The target is a head decoration protein from Eubacteriales.

Target sequence: MSLNSSIKHYSDKLIYDSSHEIDAGVFTVTLPTESKAAGTVKRGQIIYFDTTKKEYVLKKGDDGVAAVIAAEDTSYAEDDTEVAVQSYISGTFRESECISDGKLEADDIDTLRIRNIYLK

Starting nanobody, numbered sequentially along the chain: EVQLVESGGGLVQAGDSLRLSCTASGRALSLGTVAWFRQAPGKEREFVSVIDWLTDKTDYADSVRGRFSISADSAKNTVYLQMNSLKPEDTAVYYCAVTFKLSPELLRSRSDYDHWGQGTQVTVSS

Folding the sequences together gives this model.
Amino acid sequence: MSLNSSIKHYSDKLIYDSSHEIDAGVFTVTLPTESKAAGTVKRGQIIYFDTTKKEYVLKKGDDGVAAVIAAEDTSYAEDDTEVAVQSYISGTFRESECISDGKLEADDIDTLRIRNIYLK
Amino acid sequence: EVQLVESGGGLVQAGDSLRLSCTASGRALSLGTVAWFRQAPGKEREFVSVIDWLTDKTDYADSVRGRFSISADSAKNTVYLQMNSLKPEDTAVYYCAVTFKLSPELLRSRSDYDHWGQGTQVTVSS
């Protein structure tokens, strides 16, 4: 079953509707080196791209631009340095169900919109 | 909306160099993946080169690798294709295209691109 063509969001709070094509891919996310705890990248997590380090990351920092939204919960171990995360690259999603590094800023929302990721 | 305008095409002799430009209006290309395609008479539009401007990754069709170089200038919202050691086989209309959707892999298929320029003719004689 393909996530990018047939999912209708029937039990899902994150997907707002199907007004825009929903598509996804797998992104390698670099985990913080100072955070030595097991964890989970949650469905709805905003993933940023650090434009200086050229890495996908969970913390926006000074150099991060909003890039994609995690499509599935993906667990990682305490000493993992990275994790492969299935992520939406397009679609229309409920802003209140997104998880961001702090409050979503207007520039994050605008950057996602340019990428065909619409938050409502 | 984004609009793309190619320039820099022309008639040159085999062995010459030429630089194509693709300038965008409406959106910054620096958030997108930009590619050059070309279409020779009687052939399908084919991939030439790509730059994912966000990640700085590039790729080339085998037929142009080592001769062509893609680059970008964010201040001018422009992507360039430097074409060296041109051959008659490089004669084609060259198109630039852009998509703003991210992909974990560089995009080489014309169906991956949403916005296209009108094209610029490159003719390599002899």

All structures and binding outcomes here are computational predictions, and none comes from an assay.

## Mutant 1

Introduced into the starting binder, K101->G, L102->Y and S103->D are a large predicted setback for binding. In the starting CDR3, K101 forms a salt bridge with target D23, L102 rests against target A67 and R115, and S103 grazes target F27. The mutant has no reliable pose. Glycine cannot make the salt bridge and tyrosine may crowd its site, but the effects cannot be separated.

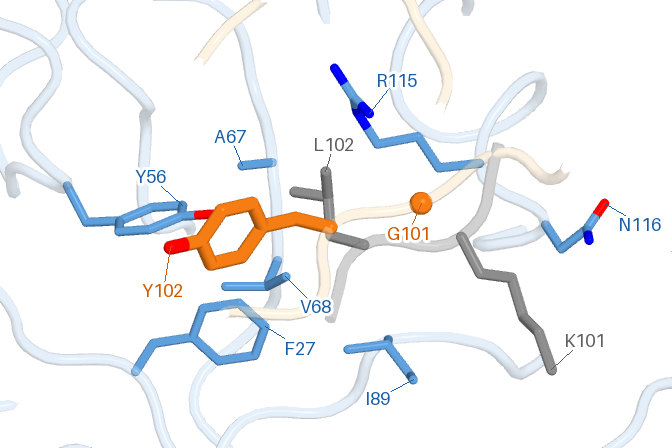
L102->Y and K101->G laid onto the earlier pose near target A67 and R115, with old side chains gray, new ones orange and target residues blue. Only one of the repeated predictions is pictured each time, with dashes for its possible hydrogen bonds; the discussion ignores those that don't recur across predictions.

## Mutant 2

Binding with L54->F, D56->Q and F100->I is predicted to worsen sharply. In the current lead, CDR2's L54 lies against target F49 and makes a backbone hydrogen bond to target K54, which also pairs with binder D56. CDR3's F100 covers target I114. The mutant cannot be placed with confidence, and reshaping either hydrophobic contact or removing the charge could contribute.

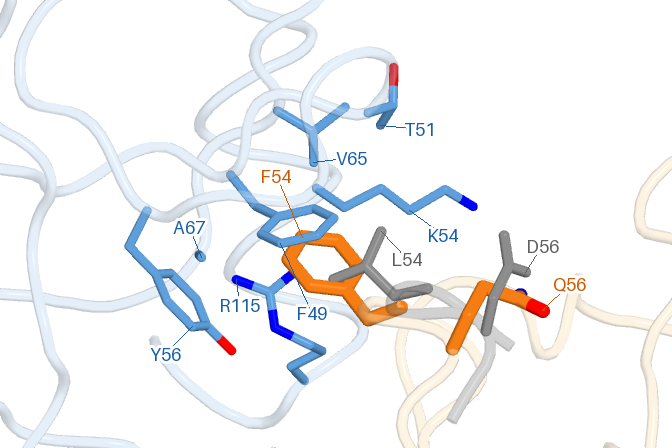
L54->F and D56->Q, with target F49 and K54.

## Mutant 3

Our model suggests that L31->R hinders recognition of the target. This CDR1 leucine hydrogen-bonds through its backbone to target R115. Arginine keeps that backbone, yet no dependable pose emerges, perhaps because it brings one positive charge close to another.

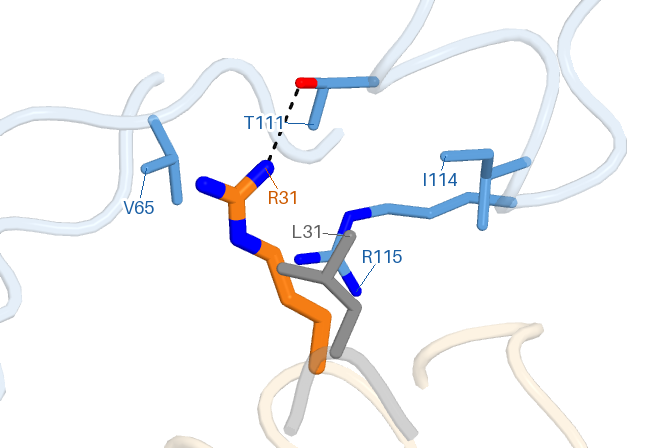
L31->R, with target T111, I114 and R115.

## Mutant 4

Introduced into CDR3, P104->I is a major setback for predicted binding. The proline sits against target F27, whereas the mutant's placement is uncertain. Isoleucine is also hydrophobic, so what matters is probably proline's compact ring or its restraint on the loop.

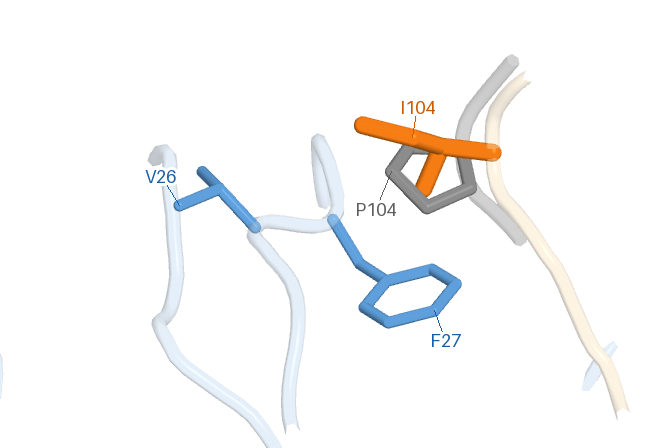
P104->I, with target V26 and F27.

## Mutant 5

Binding with L31->D, L54->F and S103->V is expected to worsen. The replaced residues meet target R115, F49 and, lightly, F27, respectively, and the mutant finds no convincing pose. An acid near R115 looks complementary, but does not rescue this combination. L54->F also appears in mutant 2, which casts suspicion on it without isolating it.

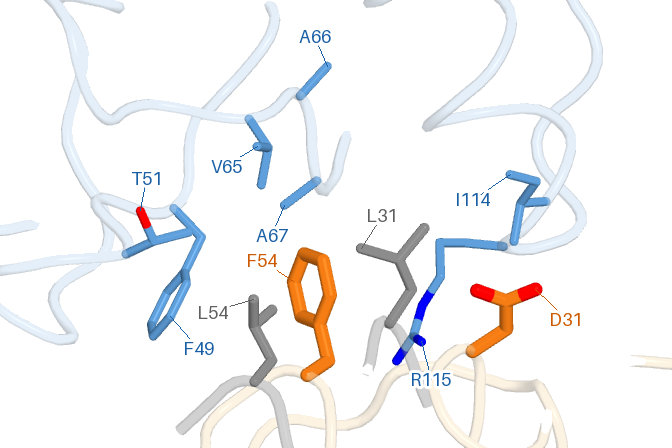
L54->F and L31->D, with target F49 and R115.

## Mutant 6

Our model suggests that L54->I, L102->A and S103->T together impair recognition. No trustworthy pose remains. Isoleucine shifts the branch point of the side chain facing target F49, and alanine offers less surface to target A67 and R115. Either could matter, as could threonine beside target F27.

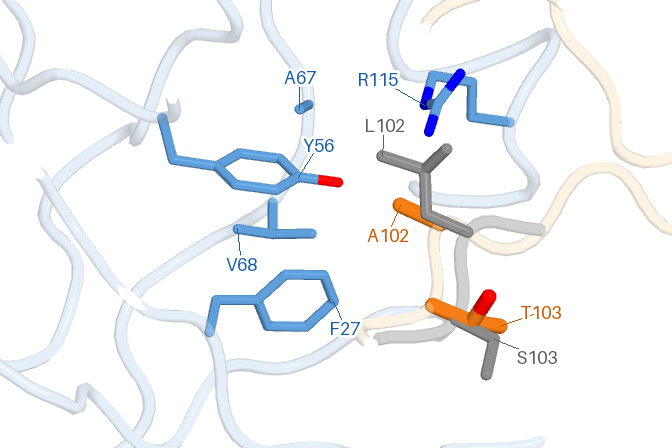
L102->A and S103->T, with target F27, A67 and R115.

## Mutant 7

On its own, L54->V is a predicted setback for binding. The mutant cannot be positioned reliably. Valine is shorter than leucine and branches nearer the backbone, so it may fit poorly against target F49. Together with the earlier replacements here, this suggests that shape matters as well as hydrophobicity.

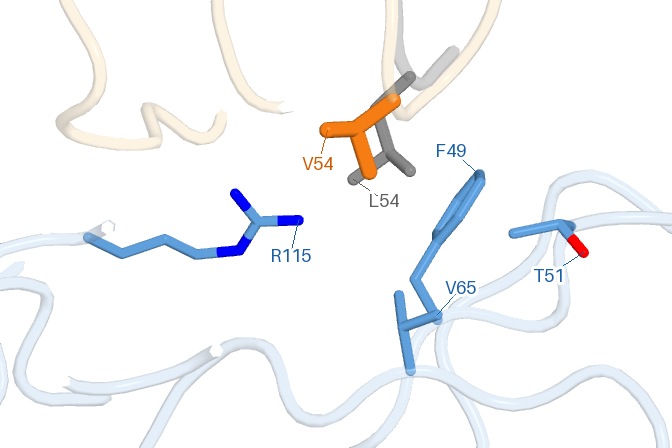
L54->V, with target F49 and V65.

## Mutant 8

Binding with L102->P is predicted to improve greatly. Where leucine touches target A67 and R115, proline keeps R115 and nestles against V68 and I89, two hydrophobic strand residues. Elsewhere, binder L31 gains contact with target T111, and binder L54 with target V65. The ring plausibly stiffens CDR3 and lets the whole binder seat more closely. This mutant becomes the current lead.

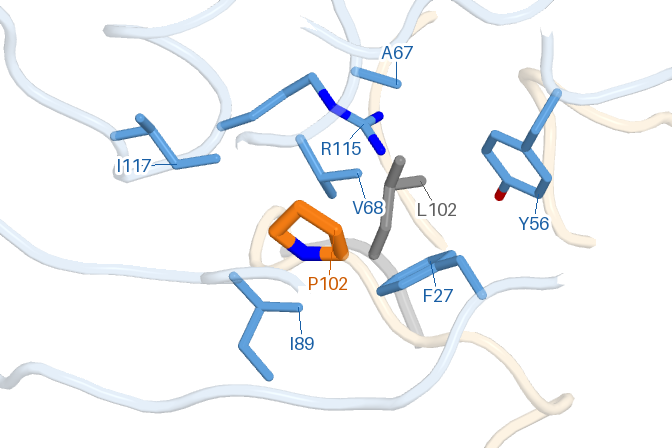
L102->P, with target A67, V68, I89 and R115.

## Mutant 9

Our model suggests that S103->A has essentially no effect on recognition. Serine and alanine both only brush target F27 and Y56, so the hydroxyl appears to contribute little. The current lead keeps S103.

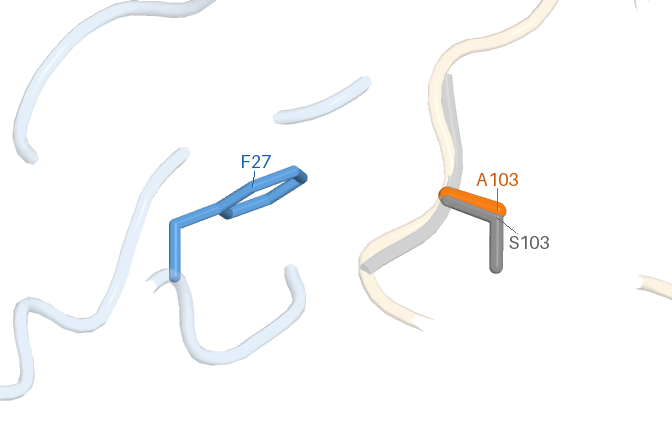
S103->A, with target F27.

## Mutant 10

Introduced into CDR2, T55->V is a large setback for computed binding. Both residues lie against target F49, so the contacts do not explain the loss. Valine has nearly the same shape but a methyl in place of the hydroxyl, which may be needed to support the loop. T55 stays.

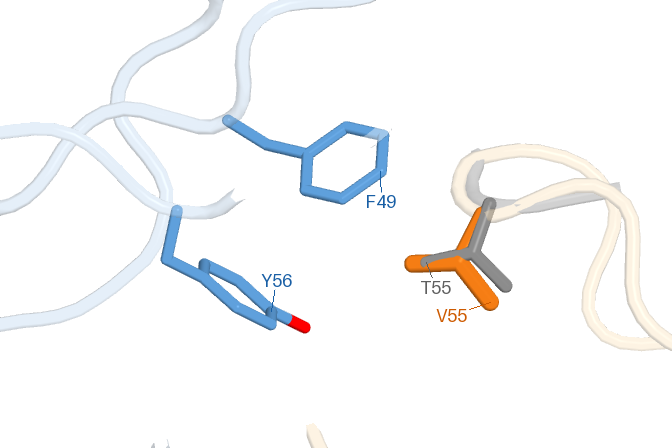
T55->V, with target F49 and Y56.

## Mutant 11

Binding with G32->A, F100->Y and E105->V is predicted to improve. Tyrosine covers target I114 as phenylalanine does, while positions 32 in CDR1 and 105 in CDR3 have no lasting target contact before or after. Binder R27 gains a hydrogen bond to the backbone of target I114, and binder L31 now leans on target R115. The loops may settle better against this helix, though no single replacement can be credited. All three enter the current lead.

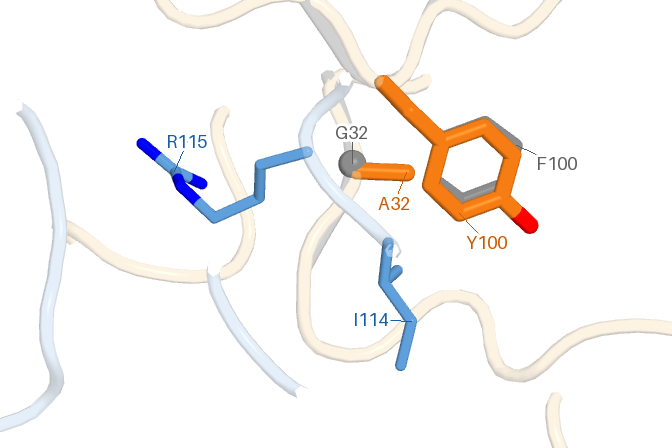
F100->Y and G32->A, with target I114 and R115.

## Mutant 12

Our model suggests that D56->G, R108->Y and R110->P leave recognition about the same. Glycine gives up the aspartate's packing and salt bridge with target K54, while CDR3 positions 108 and 110 stay off the interface. Binder R27 gains a hydrogen bond to target N116, and binder K101 loses its packing against target D23. The K54 salt bridge seems dispensable here, unless a gain masks its loss. The current lead is unchanged.

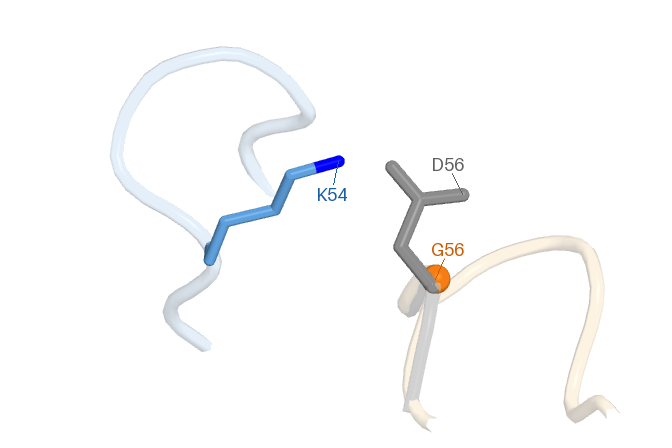
D56->G, with target K54.

## Mutant 13

Introduced alone, R108->Y is a neutral change for predicted binding. Neither side chain holds a contact with the target. Binder K101 again loses its packing against target D23, apparently an indirect effect of little consequence. R108 stays.

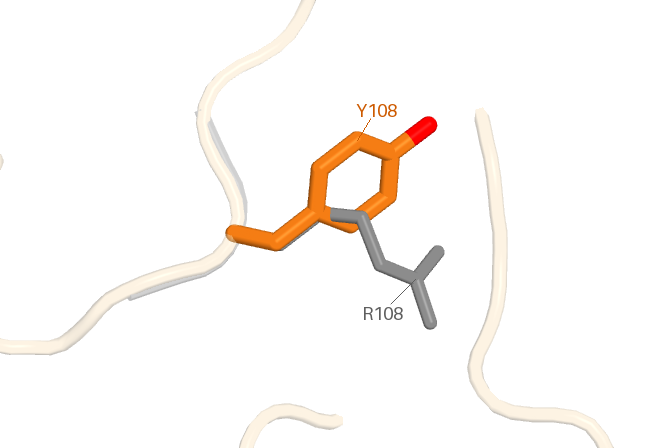
R108->Y, with no target residue near enough to draw.

## Mutant 14

Binding with L54->G, P102->E and P104->V is expected to worsen severely. In the current lead, L54 contacts target F49 and V65, P102 contacts V68, I89 and R115, and P104 contacts V26 and F27. The mutant has no credible pose. Removing the leucine side chain, putting a charge beside hydrophobic residues and losing both proline rings are all plausible causes.

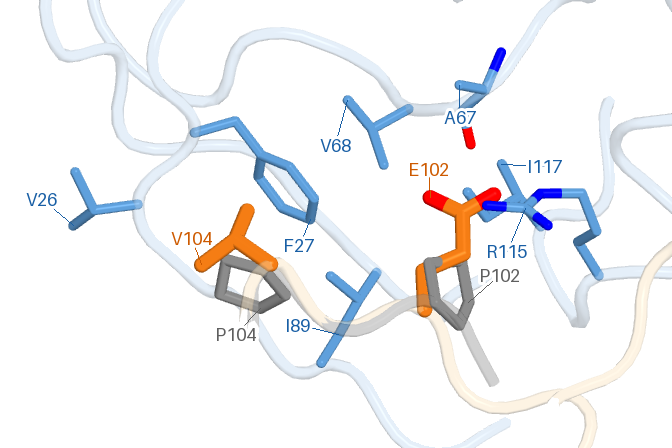
P102->E and P104->V laid onto the earlier pose, with target V26, F27, V68, I89 and R115.

## Mutant 15

Our model suggests that T55->I, Y100->D and P102->L strongly hinder recognition. The model cannot settle on a pose. Isoleucine removes the hydroxyl beside target F49, as valine does in mutant 10. Aspartate swaps the ring on target I114 for a charge, and leucine undoes the favorable replacement of mutant 8. Their separate shares are unknown.

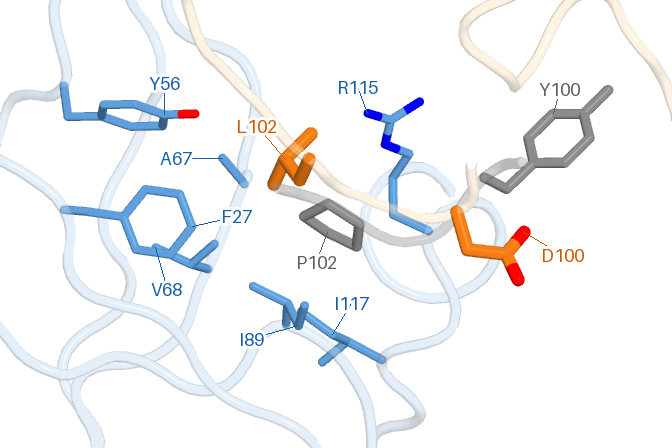
P102->L and Y100->D, with target V68, I89 and R115.

## Mutant 16

Introduced together, A28->I, Y100->W and R110->P are a predicted improvement for binding. Tryptophan keeps the contact with target I114 using a broader ring. CDR1 position 28, previously out of contact, now grazes the same residue, while position 110 remains off the interface. Binder D56 loses its packing against target K54, and binder R27 gains the hydrogen bond to target N116, as in mutant 12, which shares R110->P. Fuller coverage of I114 may explain the gain, but no replacement is isolated. All three are kept.

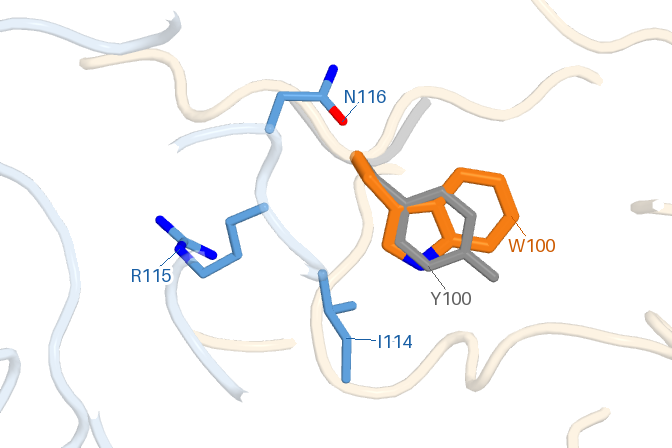
Y100->W, with target I114, R115 and N116.

## What the target wants

Mutant 16 is the best design overall, with a confidently modelled interface and much better predicted binding than the start. It carries A28->I, G32->A, F100->W, L102->P, E105->V and R110->P.

Final sequence: EVQLVESGGGLVQAGDSLRLSCTASGRILSLATVAWFRQAPGKEREFVSVIDWLTDKTDYADSVRGRFSISADSAKNTVYLQMNSLKPEDTAVYYCAVTWKPSPVLLRSPSDYDHWGQGTQVTVSS

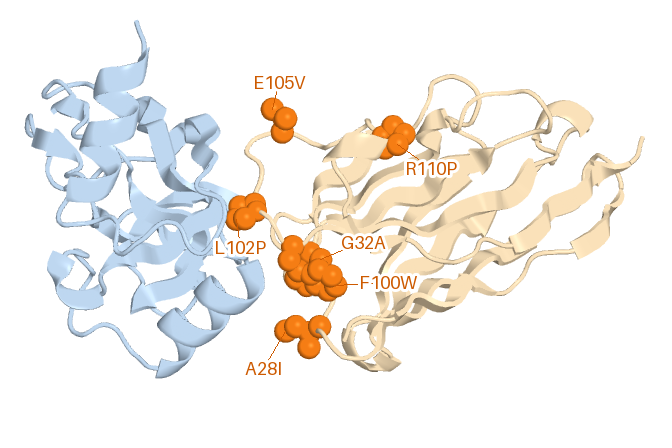
The final complex, with the target pale blue, the binder pale orange and side chains that differ from the start as orange spheres.

The predictions favor closely fitted hydrophobic contacts on the target's strands. The clearest preference is proline at binder position 102, against target V68, I89 and R115. Binder P104 suits target V26 and F27, L54 suits F49 and V65, and T55 also rests on F49.

On the target's helix, the favored designs put an aromatic residue at binder position 100 over I114, and keep binder L31 against T111, I114 and R115. Polar contacts complete the interface: binder R27 hydrogen-bonds to target N116 and the I114 backbone, and binder K101 forms salt bridges with target E21 and D23.

The predictions disfavor arginine at binder position 31, valine at 54 or 55, and isoleucine at 104, even though the last three look like mild changes. Acids at 31, 100 or 102 and the loss of K101 also accompany setbacks, but only in combinations. Positions 103 and 108, and possibly 56, offer more room for change.